Minibinder design against a Rhodobacterales Tat pathway signal sequence domain protein

The binder covers an exposed strand edge on the target, a Tat pathway signal sequence domain protein from Rhodobacterales. The surface offers free backbone groups for strand pairing and a hydrophobic patch flanked by charged side chains. All structures and changes in binding described here come from computational prediction, with no laboratory measurement.

Target sequence: MTRTIALASAALVAAWAAGPAAAQEELGPRLSIELNAAETDAGSCKLSFVVMNGHPTAIDRAVFETVLFDAEGQVDRLTLFDFGALPAGRTRVRQFVIPETGCDGLGRVLFNGAETCEAGDLGAGACEADLRLETRTGIEVSG

Starting binder, 71 residues: EYIFPETLGGYTLYIPKSSPKKIDKYQKFFEEFVKTGYYPKLLLDDDDDDDDDVLIIIYKNNNIVFQYQRL

At the start, the binder's fourth strand pairs with the target's backbone at Leu78, Leu80 and Asp82. Each mutant is made from, and compared with, the best design up to that point, called the parent sequence.

Mutant 1. Y68W changes a fourth-strand tyrosine that hydrogen bonds to the target's Arg61 and Asp82 and rests against Leu80 and Asp82. Computed binding goes down sharply, and the model cannot place the binder with confidence. Tryptophan is bulkier and lacks a hydroxyl, which can both donate and accept hydrogen bonds, so it probably suits this charged pair poorly.

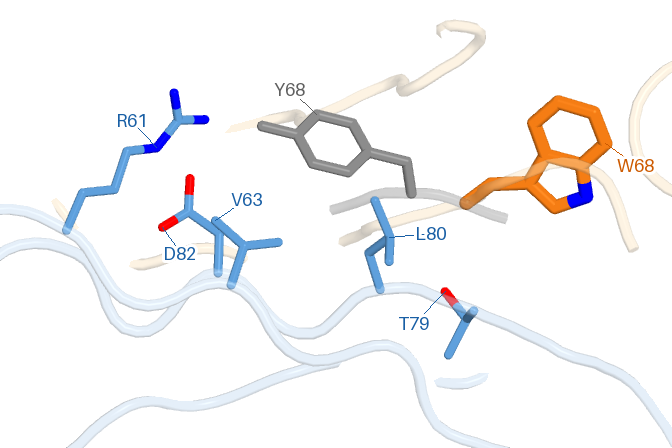
Y68W with target Arg61, Leu80 and Asp82, showing the old side chain in gray, the new one in orange and target residues in blue. Dashes in these pictures mark polar contacts in a single prediction; a bond that most other predictions lack is treated as absent in the text.

Mutant 2. L71A shortens the binder's last residue, which only grazes the target's Gln95. The mutant is a far better predicted binder and becomes the parent sequence. Ala71 sits against the target's Phe96, and binder Ile57 gains contact with target Pro99. A small side chain may let the end of the chain settle where leucine does not fit.

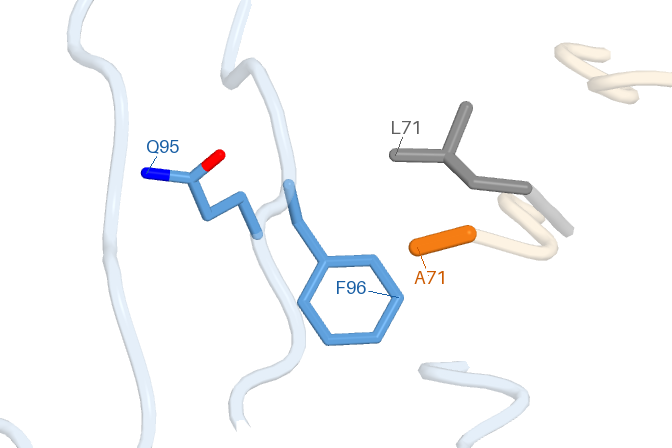
L71A with target Gln95 and Phe96.

Mutant 3. T36N alters a residue in the binder's first helix that has no lasting contact with the target. It scores far below the parent sequence. Asn36 makes no lasting contact either, but the binder shifts, and its Tyr39 loses the target's Glu65 and Leu78. The effect looks indirect, perhaps arising from the way the helix leads into the following loop.

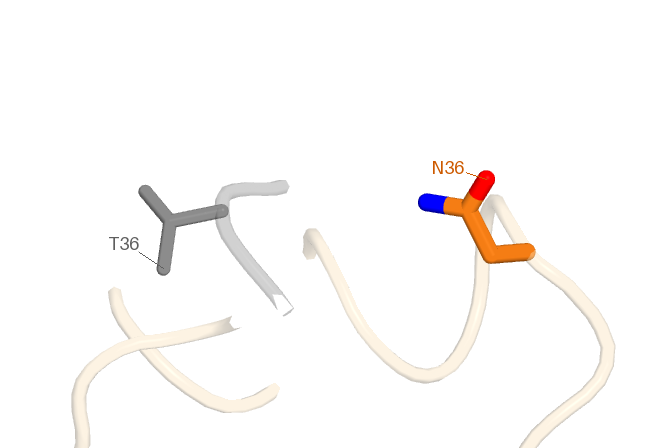
T36N, with the earlier binder overlaid on the mutant and no target residue near enough to draw.

Mutant 4. A71Y puts a large aromatic ring in place of the alanine that lies against the target's Phe96. The mutant is predicted to bind much worse. Tyr71 lies against Gln95 instead, and although binder Gln69 gains contact with target Val97, binder Tyr39 loses target Glu65 and Leu80. Like leucine, tyrosine seems too large for the spot that alanine occupies.

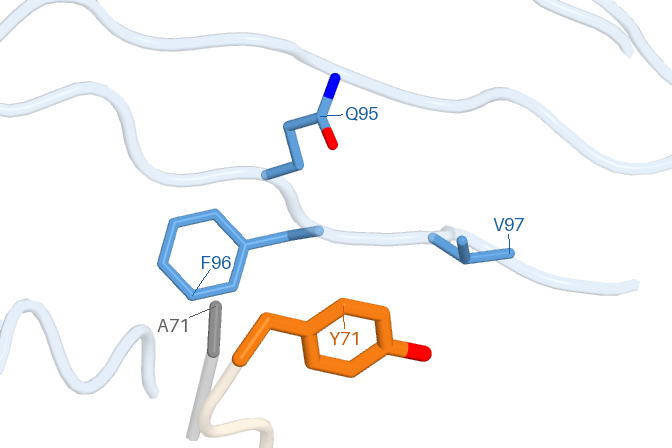
A71Y with target Gln95, Phe96 and Val97.

Mutant 5. F66V changes the fourth-strand phenylalanine that covers the target's Leu78 and Leu80. The result is greatly inferior by the score, with no reliable binding position. Valine is hydrophobic and well suited to strands, but it is probably too short to span these leucines.

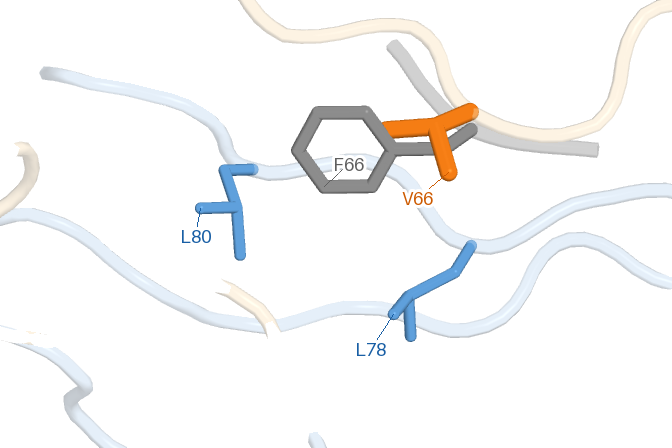
F66V overlaid on the parent's pose, with target Leu78 and Leu80.

Mutant 6. N63K adds a positive charge at the start of the fourth strand, where the asparagine makes no consistent target contact. It scores about level with the parent sequence and is not kept. Lys63 only brushes the target's Val75 and Asp76, forming no salt bridge, and binder Ile57 loses target Pro99. The position appears too peripheral for the charge to matter.

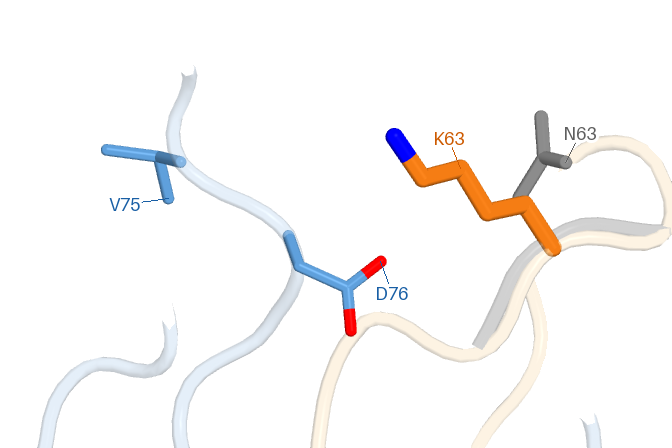
N63K with target Val75 and Asp76.

Mutant 7. Q69L replaces a glutamine that contacts the target's Phe96, hydrogen bonds to the Val97 backbone, and pairs through its own backbone with Leu80 and Asp82. Computed binding is essentially unchanged, so Gln69 stays. Leu69 keeps the pairing and touches target Thr79 and Phe96, but gives up the bond to Val97. Binder Gln67 also trades its bond to Val97 for one to Thr79. The added packing may roughly offset the polar losses.

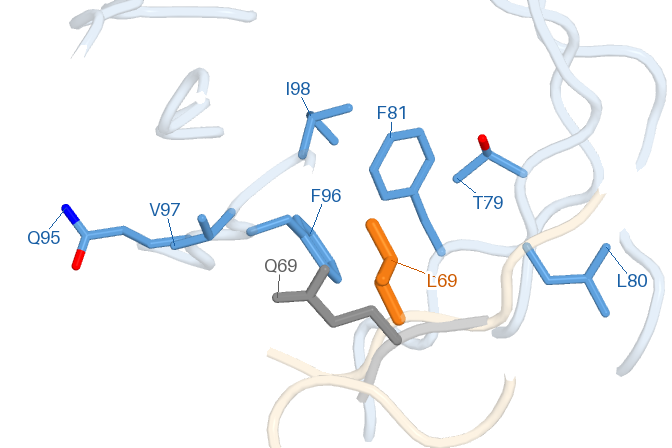
Q69L with target Thr79, Leu80, Phe96 and Val97.

Mutant 8. A71D places an acid at the terminal position, where alanine contacts the target's Phe96. This is a much poorer predicted binder, and its placement on the target is uncertain. A carboxylate is a poor partner for an aromatic face and may also be repelled by the target's nearby Asp82. Small size alone does not seem to be enough here.

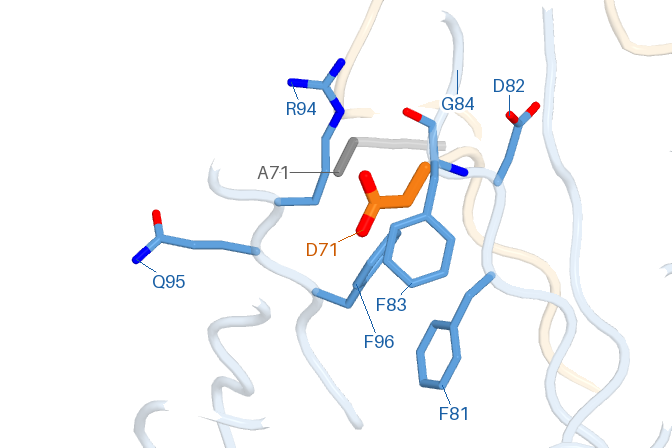
A71D overlaid on the parent's pose, with target Asp82, Arg94, Gln95 and Phe96.

Mutant 9. Y39K changes a loop tyrosine that hydrogen bonds to the target's Glu65 and lies against Glu65, Leu78, Leu80 and Glu115. The mutant scores above the parent sequence and takes its place. Lys39 has no persistent target contact, but binder Pro40 now meets target Glu115 and binder Leu44 meets target Leu80, while Ile57 loses target Pro99. Removing the ring may let the second helix settle, and a positive charge may suit the acidic surroundings.

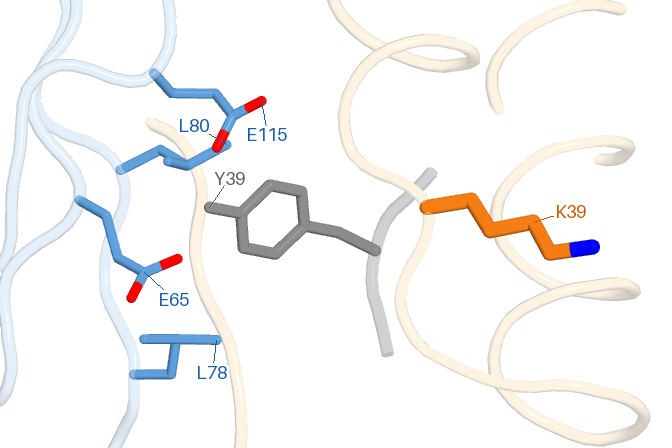
Y39K with target Glu65, Leu78, Leu80 and Glu115.

Mutant 10. Q69L is made on the parent sequence carrying Lys39, where Gln69 still contacts the target's Phe96 and bonds to the Val97 backbone. The mutant is predicted to bind about as well and is not carried forward. Leu69 keeps the strand pairing and touches target Thr79. Binder Lys39 forms salt bridges with target Glu65 and Glu115, but binder Tyr38, Pro40 and Leu44 lose their contacts with Leu78, Glu115 and Leu80, respectively. The gains and losses appear to cancel.

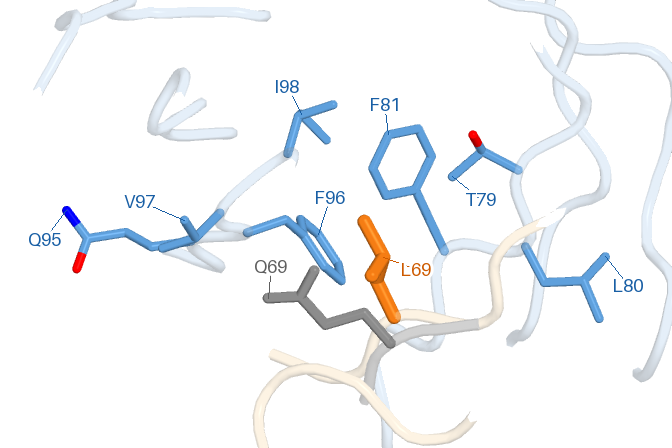
Q69L in the Lys39 background, with target Thr79, Phe96 and Val97.

Mutant 11. L44M changes a second-helix leucine that lies against the target's Val63, Leu80 and Glu115 and bonds through its backbone to Arg61. Computed binding goes down. Met44 retains only the contact with Val63. The branched leucine probably fills this site better than a slender, flexible methionine does.

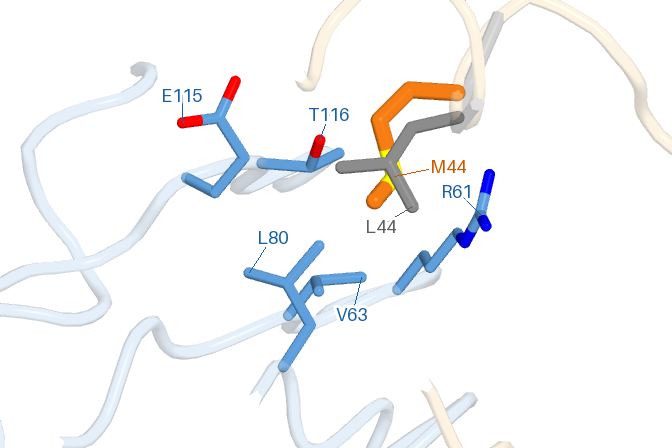
L44M with target Arg61, Val63, Leu80 and Glu115.

Mutant 12. V65I slightly enlarges a fourth-strand residue whose backbone pairs with the target's Leu78. It is superior by the score and becomes the parent sequence. Ile65 keeps the same pairing, binder Ile57 regains target Pro99, and binder Ala71 loses a backbone bond to target Asp82 and a contact with Arg94. The side chain gains no target contact, so the cause is unclear, though it may improve packing within the binder.

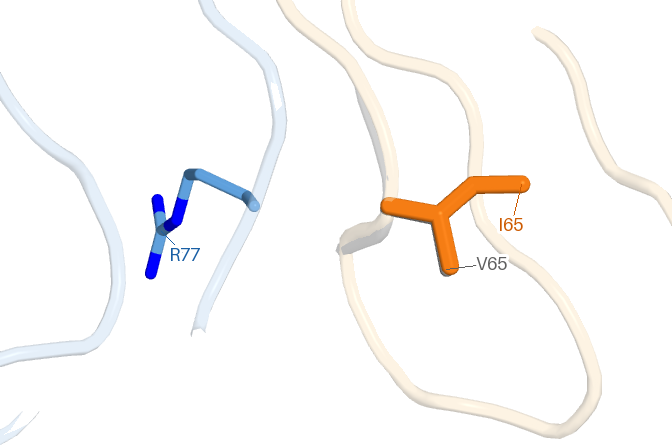
V65I with target Arg77.

Mutant 13. Y38P replaces a loop tyrosine that rests on the target's Leu78. The mutant scores far below the parent sequence, and no trustworthy complex emerges. Proline both removes the aromatic ring and restricts the backbone, and either effect could be responsible.

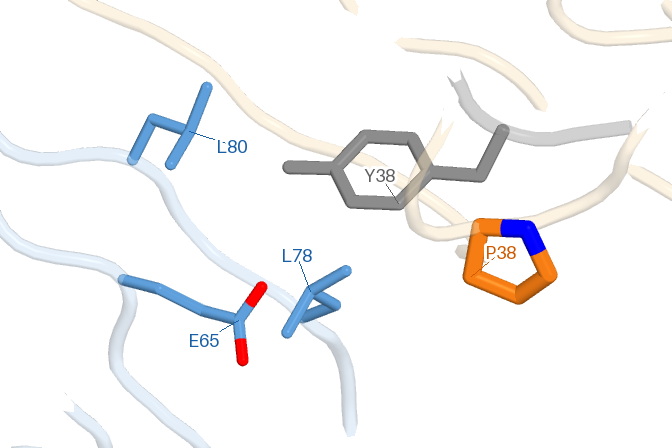
Y38P overlaid on the parent's pose, with target Glu65, Leu78 and Leu80.

Mutant 14. Y59N shortens a third-strand tyrosine that lies against the target's Glu100 and hydrogen bonds to it. The mutant is predicted to bind far worse. Asn59 holds no stable target contact and the binder moves, so its Pro40 and Leu44 lose target Glu115, and Leu44 loses its bond to Arg61. Tyr59 likely helps set the orientation of the whole binder.

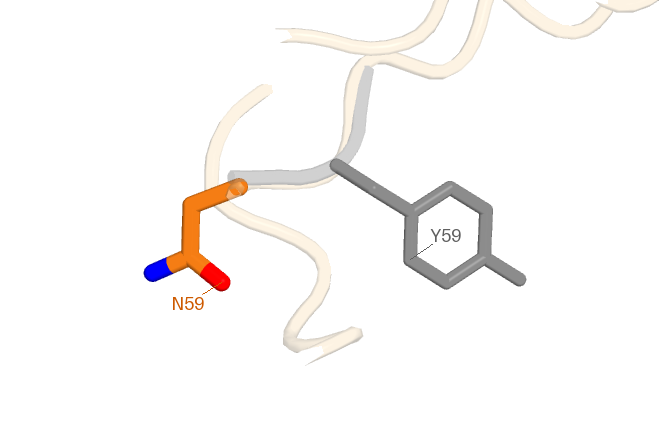
Y59N, with the earlier binder overlaid on the mutant and no target residue near enough to draw.

Mutant 15. Q69L is made on the parent sequence carrying both Lys39 and Ile65, with Gln69 again touching the target's Phe96 and bonding to the Val97 backbone. It is a poorer predicted binder. Leu69 contacts target Thr79, Phe96 and Ile98, and binder Lys39 again bridges to target Glu65 and Glu115. However, binder Tyr38 loses Leu78, Pro40 loses Glu115, and Leu44 loses its bond to Arg61. The same change is neutral in the earlier backgrounds, so its cost seems to depend on how the rest of the binder sits.

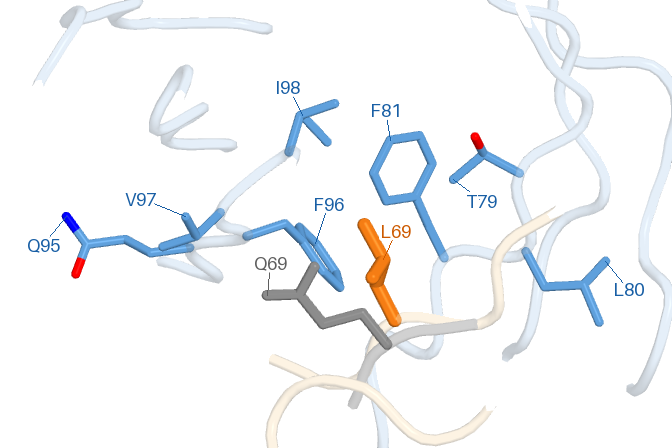
Q69L in the Lys39 and Ile65 background, with target Thr79, Phe96, Val97 and Ile98.

Mutant 16. D53N removes a charge from the binder's acidic loop, at a residue with no regular target contact. The mutant is inferior by the score. Asn53 also stays clear of the target, while binder Ala71 recovers its backbone bond to target Asp82 and its contact with Arg94. These contacts do not account for the drop.

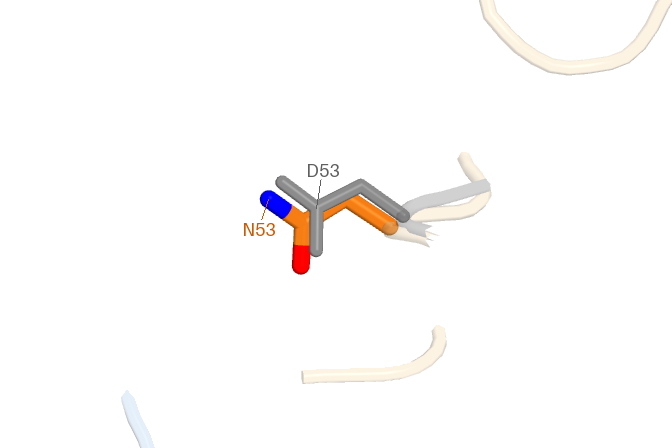
D53N, with no target residue near enough to draw.

Mutant 17. V54I enlarges a third-strand residue that makes no sustained contact with the target. Computed binding holds about steady, and Val54 is retained. Ile54 does not engage the target either, and binder Ile57 loses target Pro99. A conservative change away from the interface appears to be tolerated.

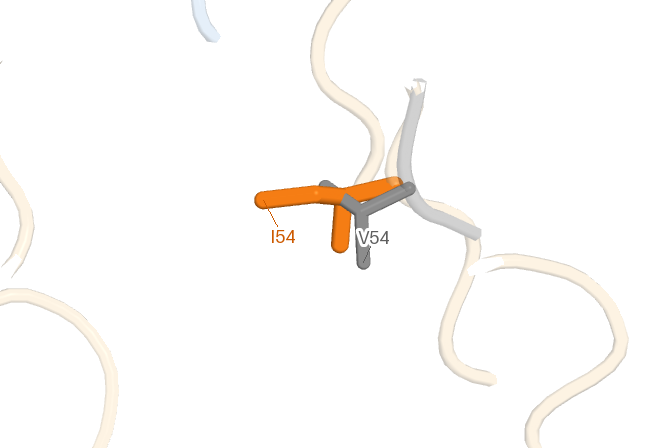
V54I, with no target residue near enough to draw.

Mutant 18. Y59K puts a positive charge in place of the tyrosine that packs and hydrogen bonds with the target's Glu100. It scores far below the parent sequence. Lys59 forms a salt bridge with Glu100, and binder Lys39 forms one with target Glu65, but binder Tyr38 loses target Leu78, and Pro40 and Leu44 lose target Glu115. Together with Y59N, this suggests that the position needs the shape and packing of tyrosine, which a complementary charge does not replace.

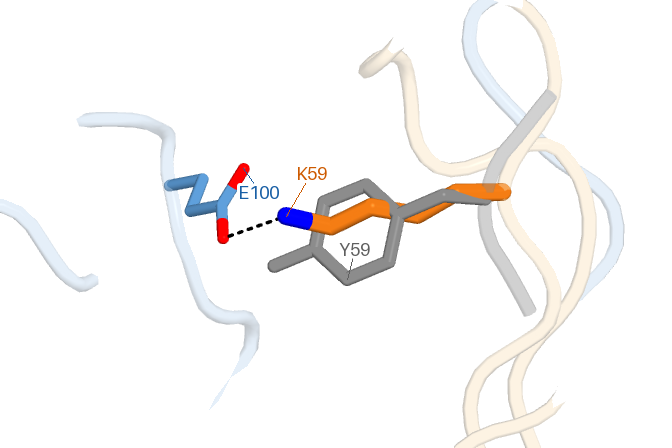
Y59K with target Glu100.

The best design overall is mutant 12, which carries L71A, Y39K and V65I. It is a far better predicted binder than the starting design, and its interface is modelled with confidence.

Final binder: EYIFPETLGGYTLYIPKSSPKKIDKYQKFFEEFVKTGYKPKLLLDDDDDDDDDVLIIIYKNNNIIFQYQRA

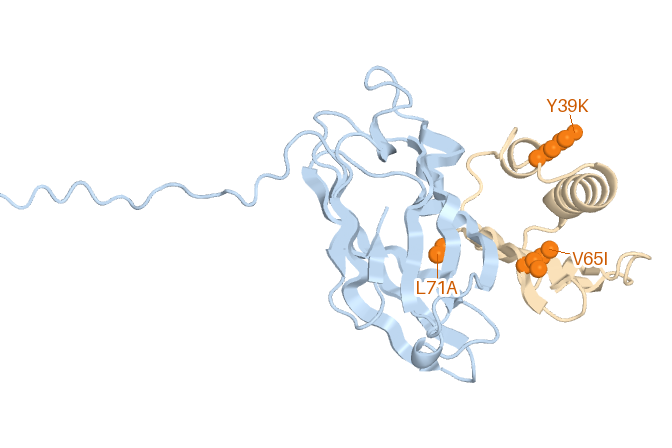
The final complex, with the target in pale blue, the binder in pale orange and the side chains that differ from the start as orange spheres.

The predictions favor a binder that pairs its backbone with the target's Leu78, Leu80 and Asp82, here through binder residues 65, 67 and 69. Along that strand they favor a large hydrophobic ring at 66 over the target's leucines, and tyrosine at 68 to hydrogen bond with target Arg61 and Asp82. Isoleucine is preferred to valine at 65, and glutamine at 69 does at least as well as leucine. Position 71 calls for a small, uncharged side chain against target Phe96.

Around the strand, the predictions favor Tyr59 against target Glu100, Leu44 against target Val63 and Glu115, Tyr38 on target Leu78, and lysine over tyrosine at 39. They argue against bulk or an acid at 71, tryptophan at 68, valine at 66, proline at 38 and methionine at 44. New salt bridges bring no predicted gain when the packing of binder Tyr38, Pro40 and Leu44 is lost with them. Binder Thr36 and Asp53 are also worth keeping, since changing either to asparagine lowers computed binding even though neither holds a contact with the target.